# Tuning an antibody Fv against a SinR family protein

The target is a SinR family protein from Pasteurellaceae, possibly just one domain of it. The site spans helices, strands and loops, mixing hydrophobic and charged side chains.

Target sequence: MKNYLISYDLHSPHQDYSSLINKIKTAPYWAKVNDSAWFIKSPLTTMQIVNQLEQEIDHNDVVFVAEMSSCGWSKSLDQDVQSFIFNNWNA

Starting Fv: VH: QVQLVQSGAEVKKPGSSVKVSCKASGGTLSSYYINWVRQAPGQGLEWMGGIVPFAGTANYAQKFQGRVTITADKSTSTAYMELSSLRSEDTAVYYCARELDDDYVPKYAMGVWGQGTTVTVSS VL: QSVLTQPPSASGTPGQRVTISCSGSSSIFGRNGVNWYQQLPGTAPKLLIYDNNKRPSGVPDRFSGSKSGTSASLAISGLQSEDEADYYCAAPGGDGLTQVFGGGIKLTVL

A model of the two together, with the target as the first chain:
Amino acid sequence: MKNYLISYDLHSPHQDYSSLINKIKTAPYWAKVNDSAWFIKSPLTTMQIVNQLEQEIDHNDVVFVAEMSSCGWSKSLDQDVQSFIFNNWNA
Amino acid sequence: QVQLVQSGAEVKKPGSSVKVSCKASGGTLSSYYINWVRQAPGQGLEWMGGIVPFAGTANYAQKFQGRVTITADKSTSTAYMELSSLRSEDTAVYYCARELDDDYVPKYAMGVWGQGTTVTVSS
Amino acid sequence: QSVLTQPPSASGTPGQRVTISCSGSSSIFGRNGVNWYQQLPGTAPKLLIYDNNKRPSGVPDRFSGSKSGTSASLAISGLQSEDEADYYCAAPGGDGLTQVFGGGIKLTVL
């Protein structure tokens, strides 16, 4: 599996984005990095992930998916997220 | 509050199959890992398998591989477990359980349980 | 083969603190947290503790959990007659797609 950063910018102030979040959480491995960014592991390509996530957003919204060779974080990252990424990076 | 409502009790003959349903009320199953767990009379909990309905891929305990089929219908928020080639040893209560929702990482815990479905296999 | 081992029974008296144990391999306990389920007689199991020491909403704080190395513990302070139940530890497999239960422990309140 490959390690991905998902970043999004959501511009519909009255829209419920729970379907996007639920879609991200269907990945075998996921972690919330911040309010607009998530770590996942997936066997899919970047564009396959984008195509899945686009179904859950409006045309005004932006989704960006990057495959990562490494990542790092500040101490303020959620402790469970730090542990999860560290423990599962090579899974 | 999500509740899981399972299909009713079944009495089956050896060699037949049973299909148990698990439907969400007040919430969804589609993005959550749905586990199936059974408990024979006087015995402990035994994990059978699970599925994420949107992903469509089921995972099975080795003991049940080849006899159990787990499926889901996303449009009705219903998961199914079918057990074939029934034996008297398959007499048990069968539970569905949805994973606990978490904001940050998966906890892989069974947070919401169905009421259970009693399956009795007798001649 | 179970990778989680629990003693078959435990007992205590009302008001006592009791500890219920669960042993697991380092590969299971090193990757993901241990979960605890309570099953009252004639009812479905209920999540009691998750991720070693966290309580779901509605579970009293007299229930607590811990994990150290290959051992996990559930502690019940202020034991009540209603706590008489079966208690199961569980752990997800390394990828989180499988689950393993301990054999369960019957707690009797005398």
């Amino acid at each position: 599996m490959k390690n991905y950063l998902i970043s999004y910018d959501l511009h519909s102030p009255h829209q419920d984005y729970s379907s996007l979040i639920n879609k991200i959480k269907t990945a075998p491995y996921w972690a919330k990095v911040n309010d607009s960014a998530w770590f996942i592991k997936s066997p899919l390509t970047t564009m396959q992930i984008v195509n899945q996530l686009e179904q859950e957003i409006d045309h005004n919204d932006v989704v960006f998916v990057a495959e990562m060779s490494s990542c790092g974080w500040s101490k303020s990252l959620d402790q469970d997220v730090q542990s999860f990424i560290f423990n599962n990076w090579n899974a | 509050q999500v509740q899981l409502v399972q299909s009713g009790a079944e009495v089956k003959k050896p060699g037949s199959s049973v299909k148990v349903s698990c439907k969400a009320s007040g919430g969804t199953l589609s993005s959550y890992y749905i586990n199936w767990v059974r408990q024979a009379p006087g015995q402990g909990l035994e994990w059978m398998g699970g599925i994420v309905p949107f992903a469509g891929t089921a995972n099975y305990a080795q003991k049940f591989q080849g006899r159990v089929t787990i499926t889901a219908d996303k449009s009705t928020s219903t998961a199914y477990m079918e057990l074939s080639s029934l034996r008297s040893e398959d007499t048990a209560v069968y539970y569905c359980a949805r994973e606990l929702d978490d904001d940050y990482v998966p906890k892989y815990a069974m947070g919401v349980w169905g009421q259970g479905t009693t399956v009795t296999v007798s001649s | 083969q179970s990778v989680l081992t629990q003693p078959p029974s435990a007992s205590g008296t009302p008001g006592q603190r009791v500890t219920i144990s669960c042993s697991g391999s380092s590969s299971i306990f090193g990757r993901n947290g241990v979960n605890w389920y309570q099953q009252l007689p004639g009812t479905a199991p209920k999540l009691l503790i998750y991720d070693n020491n966290k309580r779901p909403s509605g579970v009293p704080d007299r229930f607590s959990g811990s994990k150290s190395g290959t051992s996990a513990s559930l502690a019940i302070s202020g034991l009540q007659s209603e706590d008489e139940a079966d208690y199961y530890c569980a752990a997800p497999g390394g990828d989180g797609l499988t689950q393993v239960f301990g054999g369960g422990i019957k707690l009797t309140v005398l």

All structures and binding outcomes here come from computation, not measurement. Numbering is sequential along each chain. Binder residues are marked heavy or light; all others are the target's. The parent is the best design so far, and only improvements replace it.

## 1. Heavy S30G

So here's the deal with heavy S30G: it is predicted to bind about as well as the parent. Neither residue makes steady target contact from this CDR-H1 position, so the hydroxyl seems dispensable.

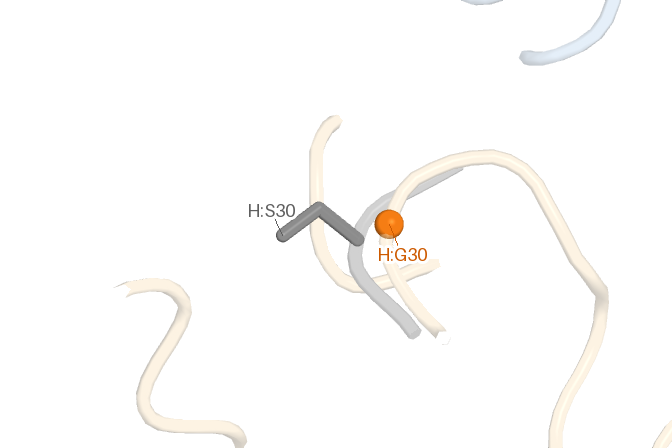
Heavy S30G, old side chain gray and new orange, with no target residue (blue in other close-ups) near enough to draw. These views use one predicted model apiece and draw its polar contacts as dashes; the description keeps to bonds found in a majority of the models.

## 2. Heavy Y104E, heavy P106Q, light R31Y

Status of this trio: predicted affinity is greatly diminished. In the parent's CDR-H3, heavy Y104 pairs backbones with K32 and rests against K32, D78 and V81, while heavy P106 lies on W30 and F84. Light R31 only grazes the target.

The candidate cannot be placed reliably. Swapping two packing rings for polar chains is a plausible cause, though no mutation is isolated.

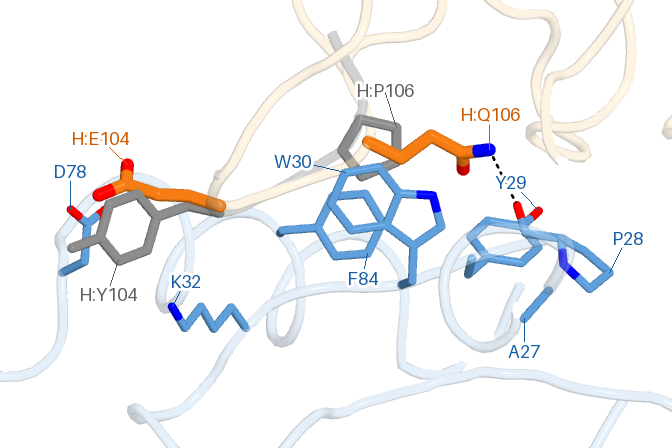
Heavy Y104E and heavy P106Q with target residues including W30, K32, D78 and F84.

## 3. Heavy D101G, heavy Y104H, heavy K107N

In the computational screen, these mutations are predicted to weaken binding sharply. Two salt bridges disappear: heavy D101 to K25 and heavy K107 to D80. Heavy H104 keeps the backbone hydrogen bond to K32 but stops packing against it, and heavy Y108 loses its bond to P28. Lost charge pairing probably contributes.

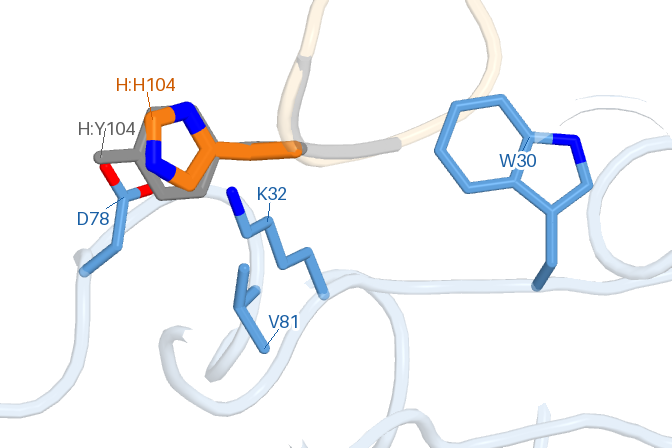
Heavy Y104H with target W30, K32, D78 and V81.

## 4. Heavy Y32M, heavy Y108L, light G94Y

As far as predicted binding goes, this set is neutral. Heavy Y108 hydrogen-bonds to the P28 backbone and leans on F84; leucine does neither. The other new side chains make no lasting contact, although light R31 gains a backbone hydrogen bond to N87. The tyrosine's contacts look expendable here.

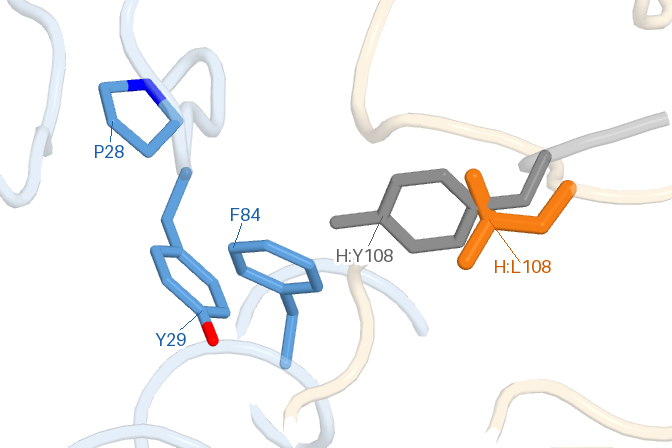
Heavy Y108L with target P28, Y29 and F84.

## 5. Heavy D102S, light K54R, light D95S

Carrying these mutations, the binder improves in predicted binding and becomes the parent. Heavy S102 keeps the backbone hydrogen bond to K25, light R54 keeps the CDR-L2 salt bridge to D80, and light S95 still brushes Y29. Heavy D101 actually loses its bridge to K25.

The contacts don't explain the gain. Shedding two carboxylates might lower the cost of stripping water from the interface.

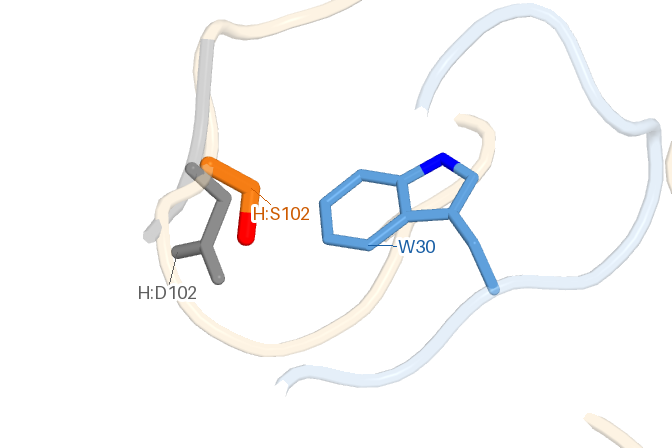
Heavy D102S with target W30.

## 6. Heavy S102G

Here's the deal with heavy S102G: it is predicted to bind worse. The backbone bond to K25 survives and light S95 gains one to Y29, but heavy K107 loses its bridge to D80. Glycine may leave CDR-H3 too flexible.

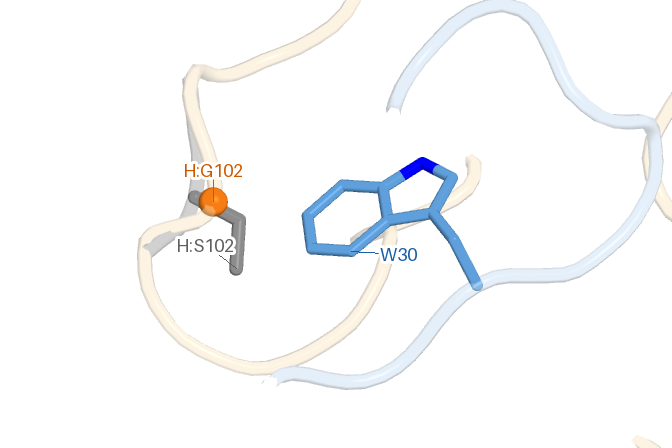
Heavy S102G with target W30.

## 7. Heavy V52I, heavy Y104K, light R54K

Status of this candidate: predicted affinity is about level with the parent's. Heavy I52 touches T26 as valine does, and light K54 still pairs with D80. Heavy K104 gives up packing on K32 and V81 but retains the K32 backbone bond and the D78 contact. A ring is apparently optional here, perhaps because lysine suits the acidic neighbor.

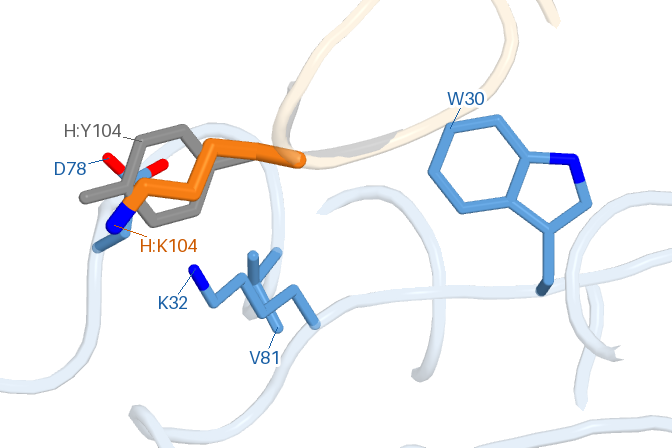
Heavy Y104K with target W30, K32, D78 and V81.

## 8. Heavy K107R, light N32Y, light R54K

The screen predicts that this combination weakens binding. Both swapped basic residues still bridge to D80, and light Y32 hydrogen-bonds to N88, where asparagine only skims F84 and N88. These contacts leave the decline unexplained; an added hydrogen bond guarantees nothing.

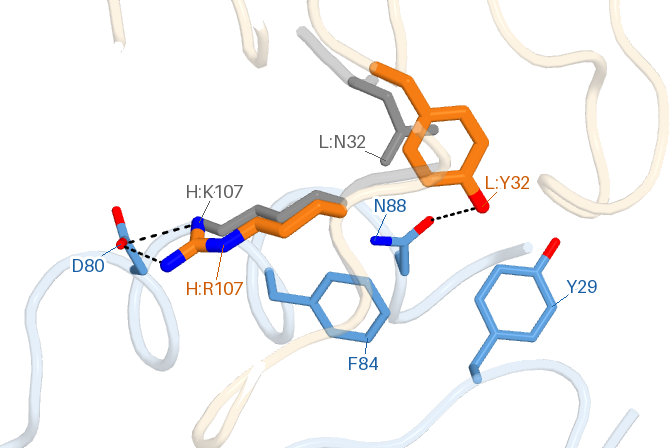
Light N32Y and heavy K107R with target Y29, D80, F84 and N88.

## 9. Heavy V105L

For modelled binding, heavy V105L is severely detrimental. Valine nestles among A31, D80, V81 and F84, and leucine loses V81. Both are hydrophobic, so this lone mutation points to shape: the short, beta-branched side chain seems to fit where a longer one doesn't.

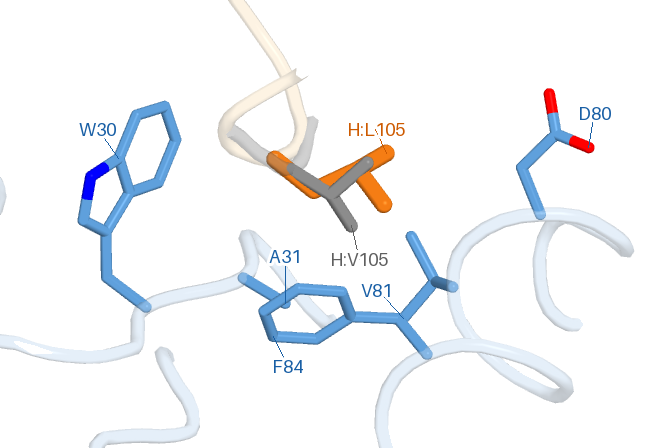
Heavy V105L with target W30, A31, D80, V81 and F84.

## 10. Heavy Y104Q, heavy V105W, light R31D

With these mutations, the binder is badly impaired in predicted binding. They replace the tyrosine against K32, the valine against V81 and F84, and the arginine against A91. No trustworthy pose emerges, so the new contacts are unknown. Tryptophan plausibly overfills a spot that already disfavors leucine, but the other mutations may also hurt.

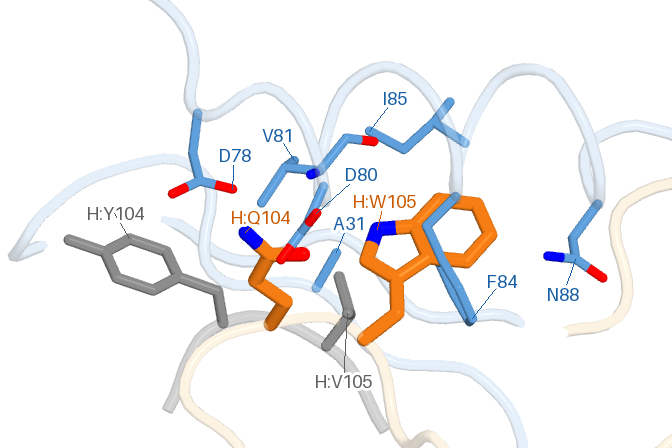
Heavy V105W and heavy Y104Q laid onto the parent's pose, with target residues including A31, D78, V81 and F84.

## 11. Light G96P

So here's the deal with light G96P: it is predicted to bind better, and it carries forward. Glycine at this CDR-L3 position hardly reaches Y29, whereas proline sits against both P28 and Y29. Its ring offers nonpolar surface to two target rings and may also stiffen the loop.

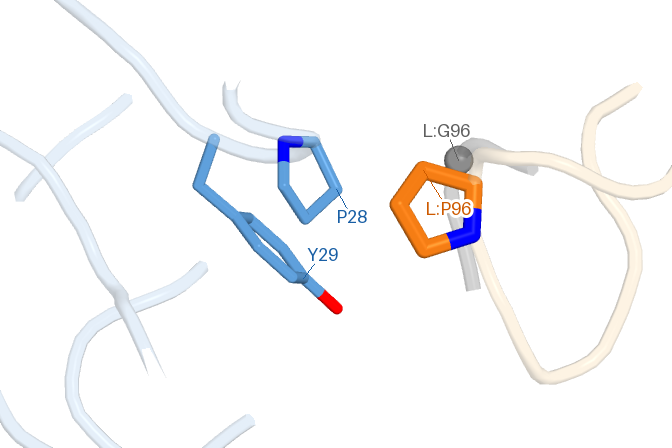
Light G96P with target P28 and Y29.

## 12. Heavy P106M, light G30I, light R54K

Status of these three: computed affinity falls far below the parent's. Heavy M106 keeps W30 and F84, adds P28 and Y29, and pairs backbones with W30. The two mutated light positions keep their contacts.

However, heavy Y104 stops packing on K32, and heavy Y108 lets go of P28 and F84. Proline may hold a loop shape worth more than methionine's extra contacts.

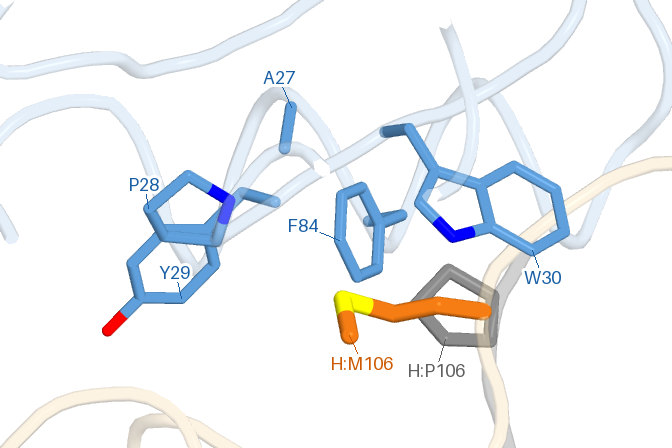
Heavy P106M with target A27, P28, Y29, W30 and F84.

## 13. Light R31M

In the screen, light R31M is predicted to weaken binding. This CDR-L1 arginine rests on A91, while methionine settles on N88 instead. A91 ends the modelled chain, so a positive charge may suit its terminal carboxylate, though no salt bridge is seen.

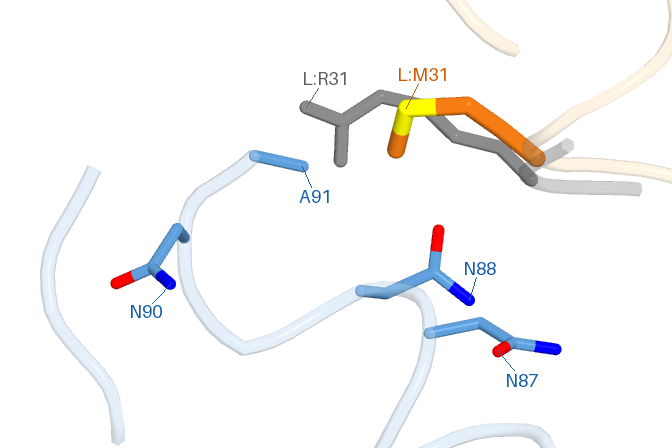
Light R31M with target N87, N88, N90 and A91.

## 14. Heavy S102D, light R54K, light P96G

As far as expected binding goes, these reversions are detrimental. The K25 backbone bond and D80 bridge persist, and heavy D101 regains its bridge to K25. But light G96 loses proline's packing on P28 and Y29, a likely contributor given candidate 11.

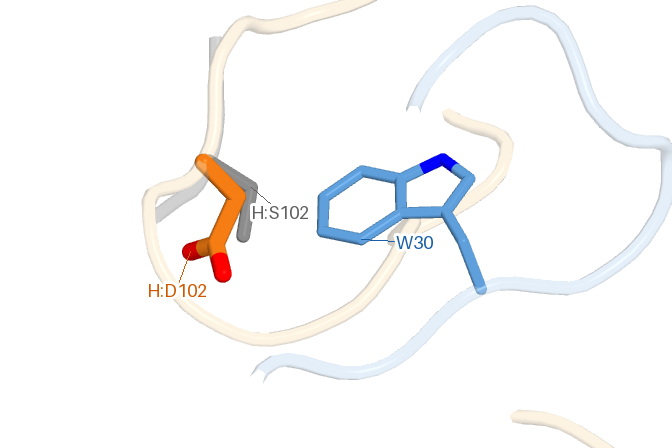
Heavy S102D with target W30.

## 15. Heavy V105H, heavy P106M, heavy K107R

Carrying this trio, the binder is predicted to be far weaker than the parent. The original stretch covers A31, V81, W30 and F84 and bridges to D80; the new one has no dependable pose. A larger, polar histidine and the loss of proline's rigidity could both disrupt that fit.

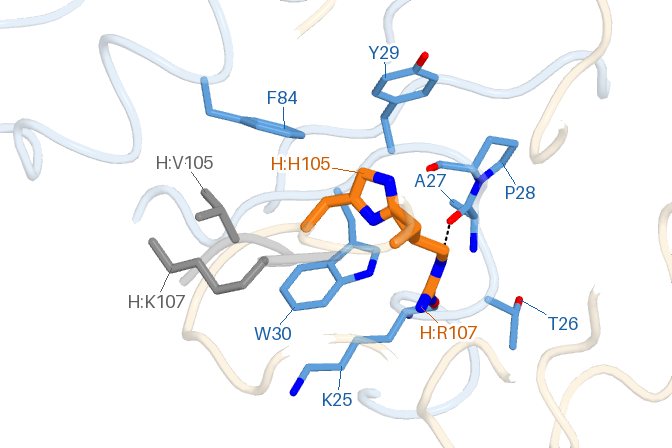
Heavy V105H and heavy K107R with target residues including P28, Y29, W30 and F84.

## 16. Heavy S31G, heavy V52I, light Q99R

Here's the deal with this candidate: it is predicted to bind better, and becomes the parent. Heavy G31 largely withdraws from N22, heavy I52 stays on T26, and light R99, like the glutamine, makes no steady contact.

In CDR-H2, heavy F54 moves from T26 to S19 and N22, and heavy A55 picks up T26. Heavy Y108 loses P28 and F84. Removing the serine may let CDR-H2 settle along the helix, but no single mutation can take credit.

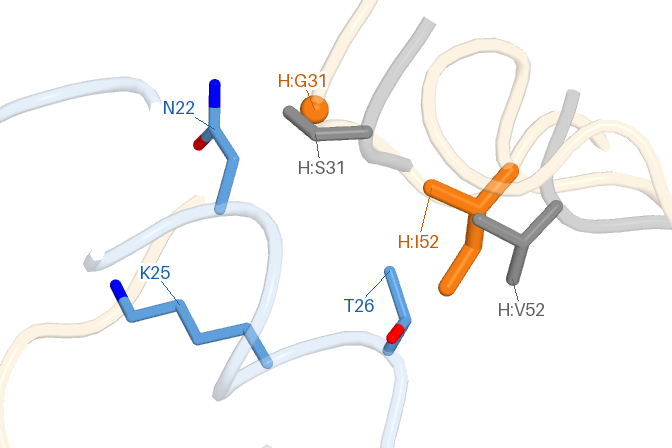
Heavy V52I and heavy S31G with target N22, K25 and T26.

## 17. Heavy D103E, heavy P106F, light P96L

Status of this set: predicted affinity is greatly diminished. Heavy E103 turns a glancing contact with K32 into a salt bridge, but heavy F106 keeps W30 without F84, light L96 trades P28 for F84, and heavy Y104 stops packing on K32. Replacing two compact prolines probably costs more than the bridge returns.

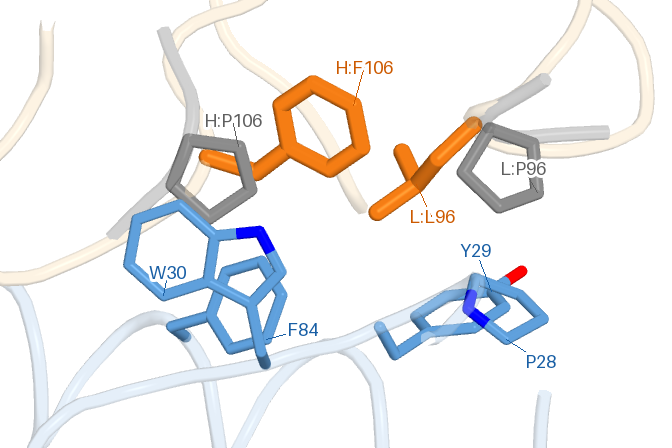
Heavy P106F and light P96L with target P28, Y29, W30 and F84.

## The final design and what the target wants

Candidate 16 is the overall best, with a confidently modelled interface and far better predicted binding than the start. It carries heavy S31G, V52I and D102S, plus light K54R, D95S, G96P and Q99R.

Final Fv: VH: QVQLVQSGAEVKKPGSSVKVSCKASGGTLSGYYINWVRQAPGQGLEWMGGIIPFAGTANYAQKFQGRVTITADKSTSTAYMELSSLRSEDTAVYYCARELDSDYVPKYAMGVWGQGTTVTVSS VL: QSVLTQPPSASGTPGQRVTISCSGSSSIFGRNGVNWYQQLPGTAPKLLIYDNNRRPSGVPDRFSGSKSGTSASLAISGLQSEDEADYYCAAPGGSPLTRVFGGGIKLTVL

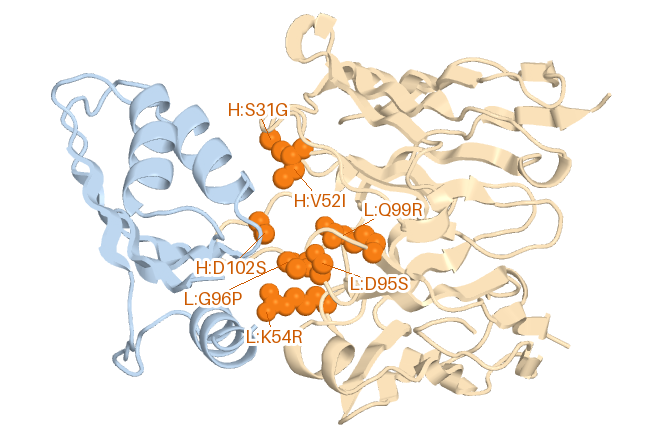
The final complex, target pale blue and binder pale orange, with side chains that differ from the start as orange spheres.

The predictions favor a compact CDR-H3 core: heavy V105 among A31, D80, V81 and F84, and heavy P106 on W30 and F84. Heavy 104 pairs backbones with K32, using tyrosine or, in one combination, lysine. Heavy S102 supplies a backbone bond to K25.

Around that core, they favor light P96 on P28 and Y29, light R31 by A91, and nonpolar heavy I52, F54 and A55 along the helix from S19 to T26. Basic heavy K107 and light R54 pair with D80. Acidic heavy D101 pairs with K25 in the final model, though that bridge comes and goes.

They argue against enlarging heavy V105, putting glycine at heavy 102, or swapping light R31 for methionine. Every candidate that replaces heavy P106 or light P96 also loses predicted binding, though always alongside other mutations. Overall, the predictions favor preserving snug fit and loop shape over simply adding contacts.